# Side-chain requirements of a minibinder for a Streptomycetaceae anti-sigma factor antagonist

A binder for this site on a Streptomycetaceae anti-sigma factor antagonist must cover a mostly helical surface where aliphatic side chains lie among polar and charged ones. The chemical problem is to shield the nonpolar groups from water without leaving buried polar groups unpaired. The starting design is a 69-residue helical minibinder.

Target sequence: MDRQTADSTNRGRLQVTARTEGRSEVVTAAGELDHHTADLLRVPLDEALEQGRSRLVIDCSRLEFCDSTGLNVLLGARLKADAAGGGVHLAGMLPVVARVFEITGADAVFTVHESLEEALAD

Starting binder sequence: MTREELEDYLAASARRLAKASEAEGQRIIAERRRVLEAHPNPRLREEFLGLLGNVEAVFGIQLAERRAQ

Modelled complex:
Amino acid sequence: MDRQTADSTNRGRLQVTARTEGRSEVVTAAGELDHHTADLLRVPLDEALEQGRSRLVIDCSRLEFCDSTGLNVLLGARLKADAAGGGVHLAGMLPVVARVFEITGADAVFTVHESLEEALAD
Amino acid sequence: MTREELEDYLAASARRLAKASEAEGQRIIAERRRVLEAHPNPRLREEFLGLLGNVEAVFGIQLAERRAQ
């Protein structure tokens, strides 16, 4: 009986998964990245860096919202990845998040790809 | 200026910032701040100043690195 549920009470939910792909750590973020969910993304990015994986690819193809706290998580990961000799790549942003990046200029601060396949081939 | 007009201005100025020399980039950052601080709607001011702040700080560091070597 779960088809309807669930439930709208959890609208700020973010789901984050991670996998290694070649030299890259691919972290997929689905849902809304904000003050309440930011640690769900920050922690796996920090763990990848602690394990020596400094080329981080964030699959944004299901990321539906990003506020200033979300941008700060991404900027912090970029700083740490750059210091380790790697970098942060963002892939597949949906229009609403892409607009935030355009307005702030963040798309010039990160390496942004139209698709995950492009990010992995770079 | 409406929200949409403000967003269009910020997006256009960000494209100029991405191509700017250090001096031009600092002027663009200062202009963006003045536009936001002068906007009559305090919720828009708070939202966009918060959103832009750390991204512009990163730009400022990158611009200064070009001058300092």
């Amino acid at each position: 009986m779960d088809r309807q549920t669930a439930d709208s009470t959890n609208r700020g939910r973010l789901q984050v998964t991670a996998r290694t792909e070649g030299r890259s750590e691919v972290v997929t973020a689905a849902g809304e990245l904000d003050h309440h969910t930011a640690d769900l993304l920050r922690v796996p990015l920090d763990e990848a860096l602690e394990q020596g994986r400094s080329r981080l690819v964030i699959d944004c193809s299901r990321l539906e919202f990003c506020d200033s706290t979300g941008l700060n998580v991404l900027l912090g990961a970029r700083l740490k990845a750059d210091a380790a000799g790697g970098g942060v790549h963002l892939a597949g942003m949906l229009p609403v998040v892409a607009r935030v990046f355009e307005i702030t200029g963040a798309d010039a601060v990160f390496t942004v790809h139209e698709s995950l396949e492009e990010a992995l081939a770079d | 200026m409406t929200r949409e007009e403000l967003e269009d201005y910020l997006a256009a100025s960000a494209r100029r910032l991405a191509k700017a020399s250090e001096a031009e980039g600092q002027r663009i950052i200062a202009e963006r701040r003045r536009v936001l601080e002068a906007h009559p709607n305090p919720r828009l001011r708070e939202e966009f100043l918060g959103l832009l702040g750390n991204v512009e700080a990163v730009f400022g560091i990158q611009l200064a690195e070009r001058r300092a070597q």

All structures here are computed, and every effect on binding is a judgment drawn from a model's assessment of the interface, not a measurement.

In the starting complex, Glu7 and Asp8 of binder helix 1 form salt bridges with target Arg99. Binder Glu7, Leu10 and Phe48 lie against target Ile103, and binder Ala11 against target Glu102. From helix 2, Arg32 hydrogen-bonds to the target backbone at Ile103 and Thr104. On helix 3, Leu51, Leu52 and Val55 gather around target Thr104, Asn54 hydrogen-bonds to target Asn72, and Val58 and Phe59 meet target Val109. Each mutant is made from, and compared with, the best design so far. All mutations are in the binder.

(1) Ala11→Val with Phe48→Ile is predicted to bind more weakly than the starting design. Valine keeps the contact with target Glu102 and also reaches Ile103, whereas isoleucine at position 48 loses the contact that the aromatic ring makes with Ile103. Either crowding at position 11 or lost packing at position 48 could be responsible.

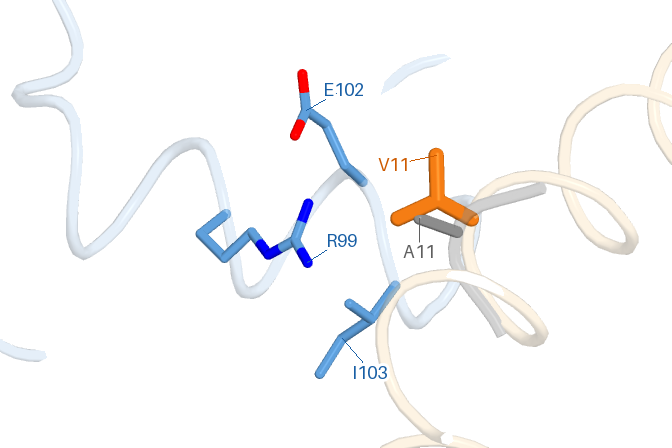
Ala11→Val near target Arg99, Glu102 and Ile103, with the old side chain in gray, the new one in orange and target residues in blue. In every panel, a dashed line is a polar contact in that particular model; only those that persist from model to model count as bonds in the text.

(2) Glu4→Ala is predicted to be neutral and is not kept. This helix 1 glutamate only grazes target Arg99, and alanine makes no lasting contact, so the charge at this peripheral position appears to contribute little.

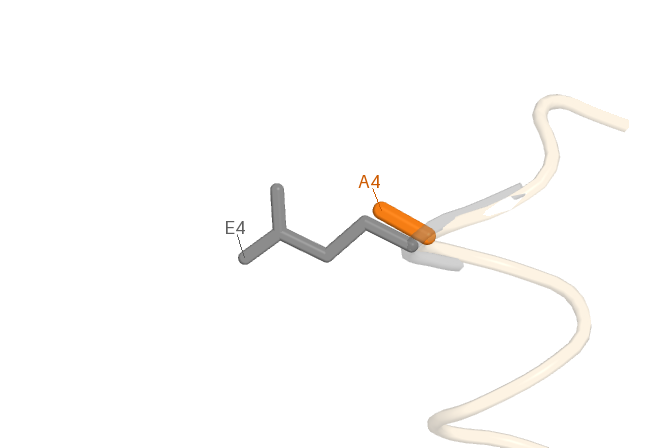
Glu4→Ala, with no target residue near enough to be drawn.

(3) With Val58→Lys, predicted affinity decreases. Valine rests against target Leu75 and Val109, while lysine keeps Leu75 but exchanges Val109 for Leu79. Binder Arg32 also loses its hydrogen bond to target Ile103, and binder Leu51 separates from target Leu71 and Val100. A long, charged side chain probably suits this aliphatic patch less well than a compact, nonpolar one.

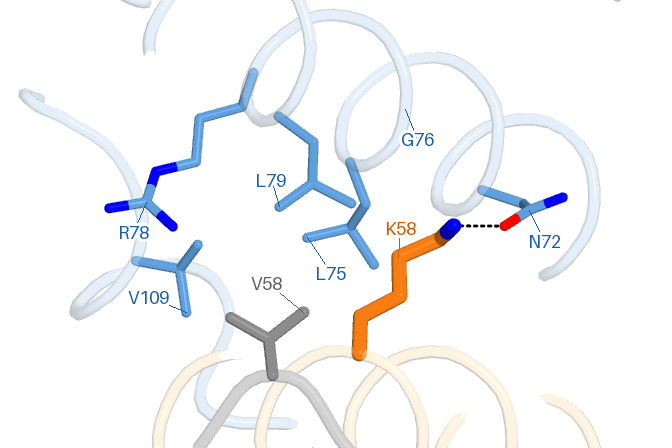
Val58→Lys among target residues including Leu75, Leu79 and Val109.

(4) Computed binding goes down when Glu31→Asp is combined with Val55→Ile. Position 31, on helix 2, has no persistent target contact with either acid. Isoleucine retains the contacts of valine with target Thr104 and Ala106 and adds Leu71 and Leu75. The extra methylene may crowd the interface, although this pair does not separate the two mutations.

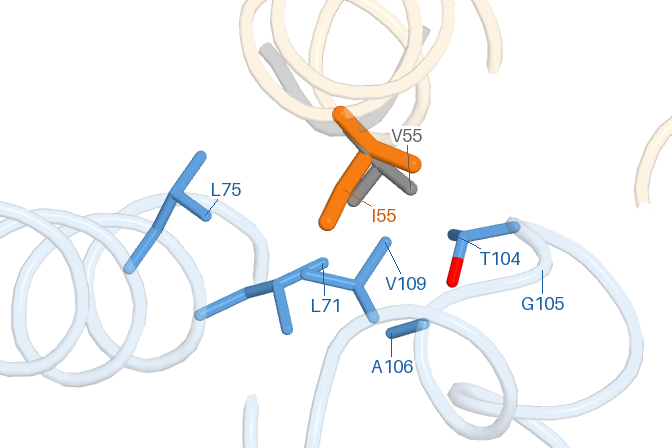
Val55→Ile beside target Leu71, Leu75, Thr104 and Ala106.

(5) The mutant carrying Glu31→Asp and Gly50→His is predicted to bind more tightly and becomes the best design so far. Asp31 still has no stable contact with the target, and histidine, like glycine, only brushes target Ser68. Binder Leu51 even loses contact with target Asp67 and Leu71, so the contacts do not explain the gain. Replacing a flexible glycine may stabilize helix 3, but neither mutation is tested alone. Both are carried forward.

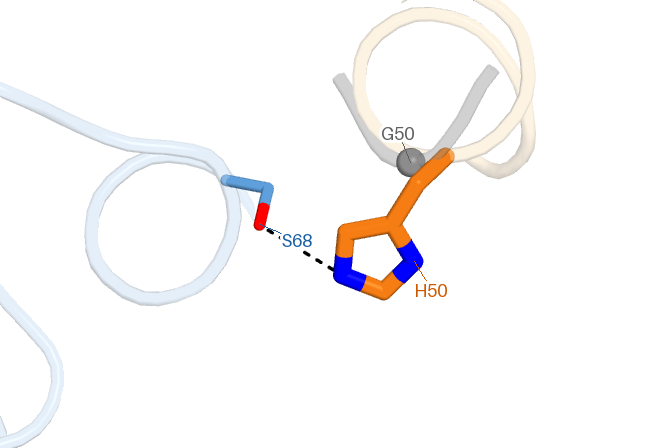
Gly50→His next to target Ser68.

(6) Ala11→Gln is predicted to be strongly deleterious. Glutamine preserves the contact with target Glu102 and adds a hydrogen bond to target Arg99. That bond apparently fails to repay the cost of fitting a longer, polar side chain where helix 1 approaches the target.

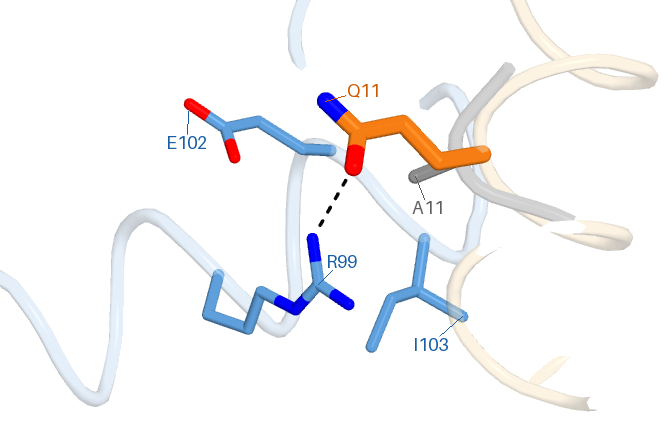
Ala11→Gln with target Arg99, Glu102 and Ile103.

(7) His50→Thr with Gln62→Glu leaves predicted binding about the same, and neither is retained. Threonine stays, like histidine, at the fringe of target Ser68. Further along helix 3, glutamate replaces faint contacts with target Arg78 and Val109 by a salt bridge to Arg78. The ion pair may gain little over the hydration of its separate charges, or the two mutations may offset each other.

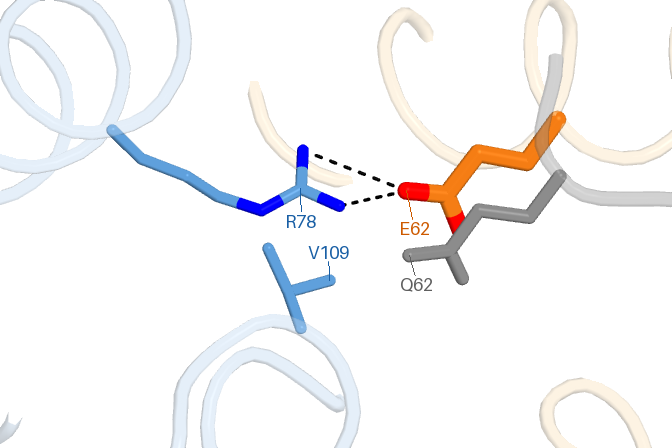
Gln62→Glu near target Arg78 and Val109.

(8) Predicted affinity decreases sharply with Leu10→Lys and Leu51→Thr. In the best design so far, Leu10 covers target Ile103 and Leu51 lies against target Ser68 and Thr104. The mutant cannot be placed reliably on the target, so its contacts are unknown. Both mutations put polar groups where leucine supplies nonpolar surface, and either could undermine the interface.

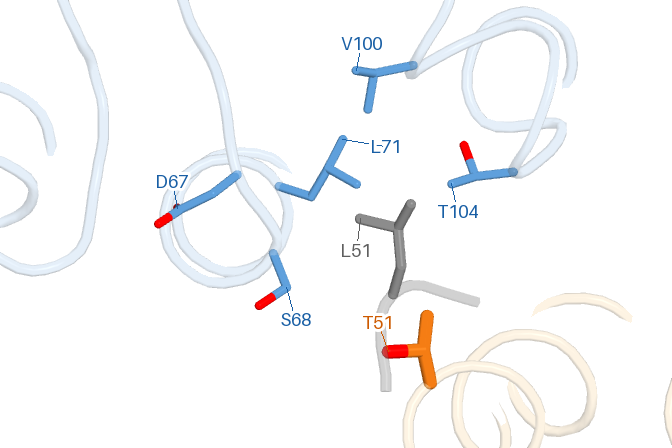
Leu51→Thr, with the mutant superimposed on the earlier design's pose, among target Asp67, Ser68, Leu71, Val100 and Thr104.

(9) Val55→Ile on its own makes predicted binding much weaker. The side chain again keeps target Thr104 and Ala106 and extends to Leu75. This isolates a mutation from mutant 4 and suggests that valine already fills the available space, so that the added contact reflects crowding.

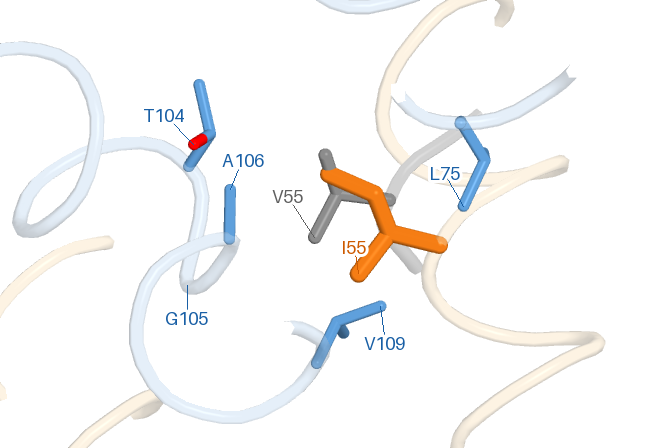
Val55→Ile against target Leu75, Thr104, Ala106 and Val109.

(10) Computed binding goes down steeply for Ala11→Leu. Alanine sits against target Glu102, but with leucine no dependable binding arrangement emerges. Since polar glutamine and nonpolar leucine both fare badly as single mutations, size is the likely constraint at position 11.

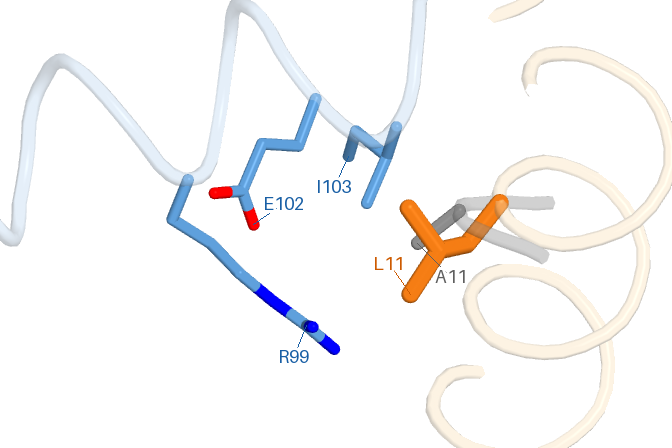
Ala11→Leu near target Arg99, Glu102 and Ile103.

(11) The combination of Glu7→Arg and Leu52→Phe is predicted to bind far more weakly. Its position on the target is uncertain, leaving only the old contacts as a guide. Arginine puts a positive charge in place of a salt-bridge partner of target Arg99, and phenylalanine puts a bulky ring where leucine meets target Thr104. Repulsion, steric strain or both are plausible.

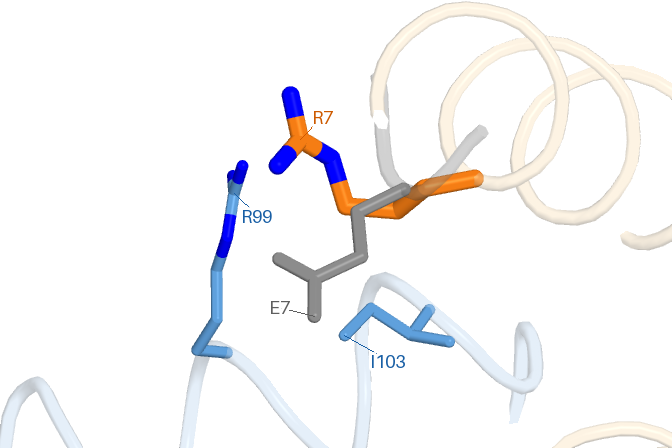
Glu7→Arg beside target Arg99 and Ile103.

(12) Phe48→Tyr with His50→Tyr is predicted to be highly deleterious. Tyr48 still contacts target Ile103, while Tyr50 settles more fully against target Ser68 and hydrogen-bonds to Asn72. These contacts do not account for the loss. Partial burial of the new hydroxyl at position 48 is one possible cost, but the pair leaves the cause open.

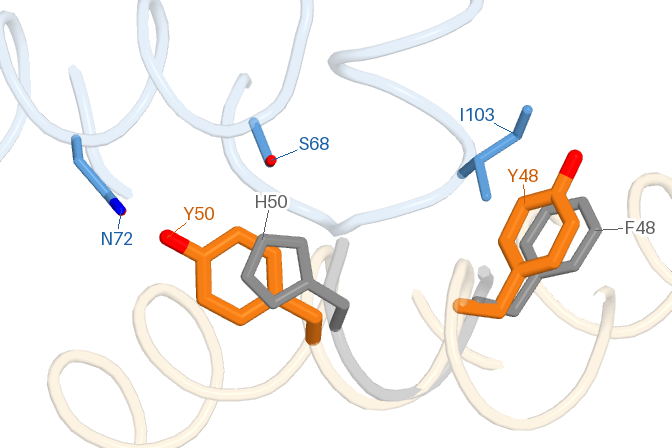
His50→Tyr and Phe48→Tyr with target Ser68, Asn72 and Ile103.

(13) Predicted binding is much weaker with Glu7→Val and Gln62→Glu, and the complex is too uncertain for contacts to be assigned. Valine cannot reproduce the salt bridge from Glu7 to target Arg99. Because Gln62→Glu, near target Arg78, is tolerated in mutant 7, loss of Glu7 is the likelier cause, though it is not isolated.

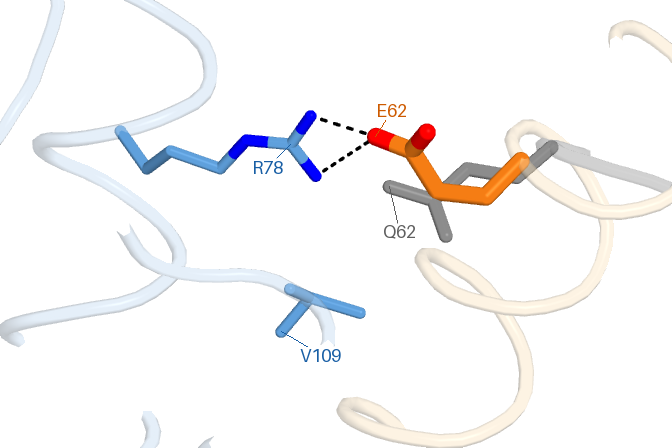
Gln62→Glu shown with target Arg78 and Val109.

(14) For Ala11→Leu with Ala14→Val, predicted affinity decreases. The binder adopts a different pose, in which position 11 leaves target Glu102 for Ser68 and Thr104. Position 14, also on helix 1, moves its marginal contacts from the target stretch Glu102 to Gly105 toward Ala106 and Val109. The rearrangement is consistent with the original pose lacking room for Leu11.

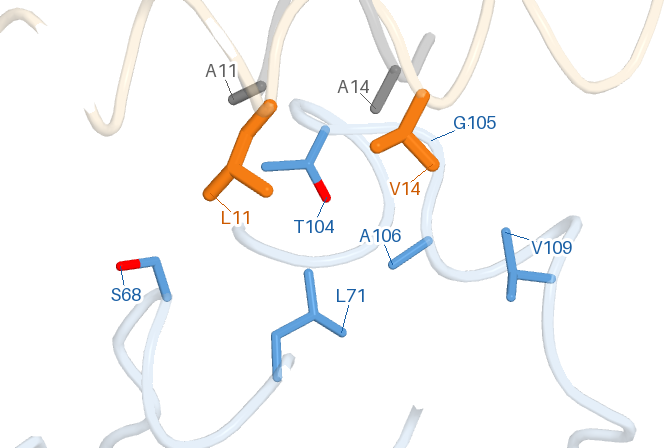
Ala11→Leu and Ala14→Val, with the old binder superimposed on the new pose, near target Ser68, Thr104, Ala106 and Val109.

(15) Leu10→Val together with Val55→Leu sends computed binding far down. Val10 still meets target Ile103, but Leu55 keeps only target Thr104 and gives up Ala106. The binder shifts, and its Glu65 gains a salt bridge to target Arg78. Meanwhile, binder Asp8, Ala11 and Arg32 lose their respective interactions with target Arg99, Glu102 and Ile103. Even exchanges among aliphatic residues appear able to unseat the binder through their shape.

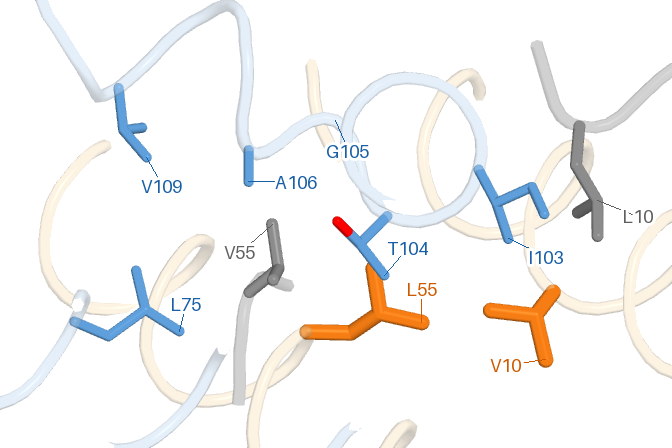
Val55→Leu and Leu10→Val with target residues including Leu75, Ile103, Thr104 and Ala106.

(16) Ala18→Phe is predicted to be deleterious. Alanine at this helix 1 position scarcely reaches target Ala108, whereas the ring lies against it. The added contact does not explain the result, although a large ring may be awkward to accommodate at this edge of the site.

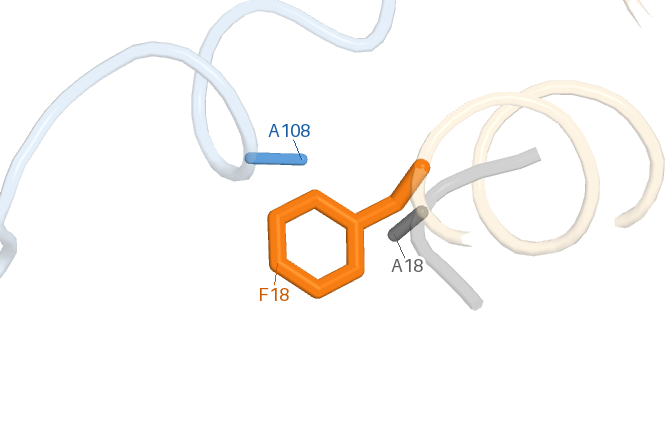
Ala18→Phe beside target Ala108.

(17) With Phe59→Ile, predicted affinity increases greatly, and the mutation is kept. Phenylalanine contacts target Gly105, Ala108 and Val109. Isoleucine retains Gly105 and Val109 but releases Ala108, and binder Leu51 regains its contact with target Asp67. The smaller, branched side chain may let helix 3 seat better while preserving nonpolar contact.

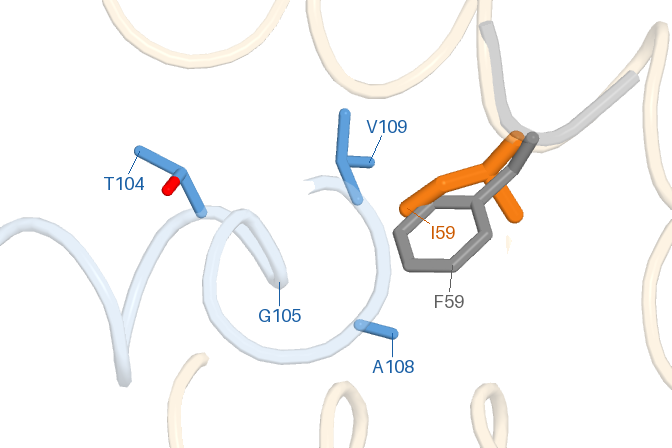
Phe59→Ile among target Thr104, Gly105, Ala108 and Val109.

The best design overall is mutant 17, which carries Glu31→Asp, Gly50→His and Phe59→Ile. It is predicted to bind much more tightly than the starting design, and its interface is modelled with confidence.

Final binder sequence: MTREELEDYLAASARRLAKASEAEGQRIIADRRRVLEAHPNPRLREEFLHLLGNVEAVIGIQLAERRAQ

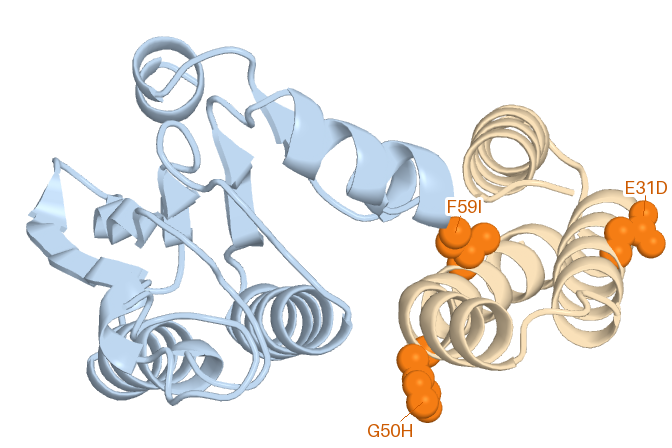
The whole final complex, with the target in pale blue, the binder in pale orange and the side chains that differ from the start as orange spheres.

The predictions favor a closely fitted nonpolar surface around target Ile103 and Thr104. Binder Leu10 and Phe48 cover Ile103, while binder Leu51, Leu52 and Val55 surround Thr104, with Leu51 also reaching target Asp67, Ser68, Leu71 and Val100. Compact, branched side chains are preferred along the later turns of helix 3, namely valine at positions 55 and 58 and isoleucine at 59. Position 11, facing target Glu102, does best as alanine.

Around this core, the favored design keeps acidic residues at positions 7 and 8 for target Arg99, arginine at 32 for the target backbone at Ile103, and asparagine at 54 for target Asn72. Binder Asp31 and His50 are favored as a pair, despite having little direct contact with the target.

The predictions argue against extra bulk at binder positions 11, 18 and 55, lysine at 58 and phenylalanine at 59. On the weaker evidence of paired mutations, they also disfavor removing the acid at position 7, making 10 or 51 polar, and altering Phe48 or Leu52. Added hydrogen bonds, salt bridges or packing contacts do not by themselves raise predicted affinity at this site, where the fit of each side chain appears to matter more.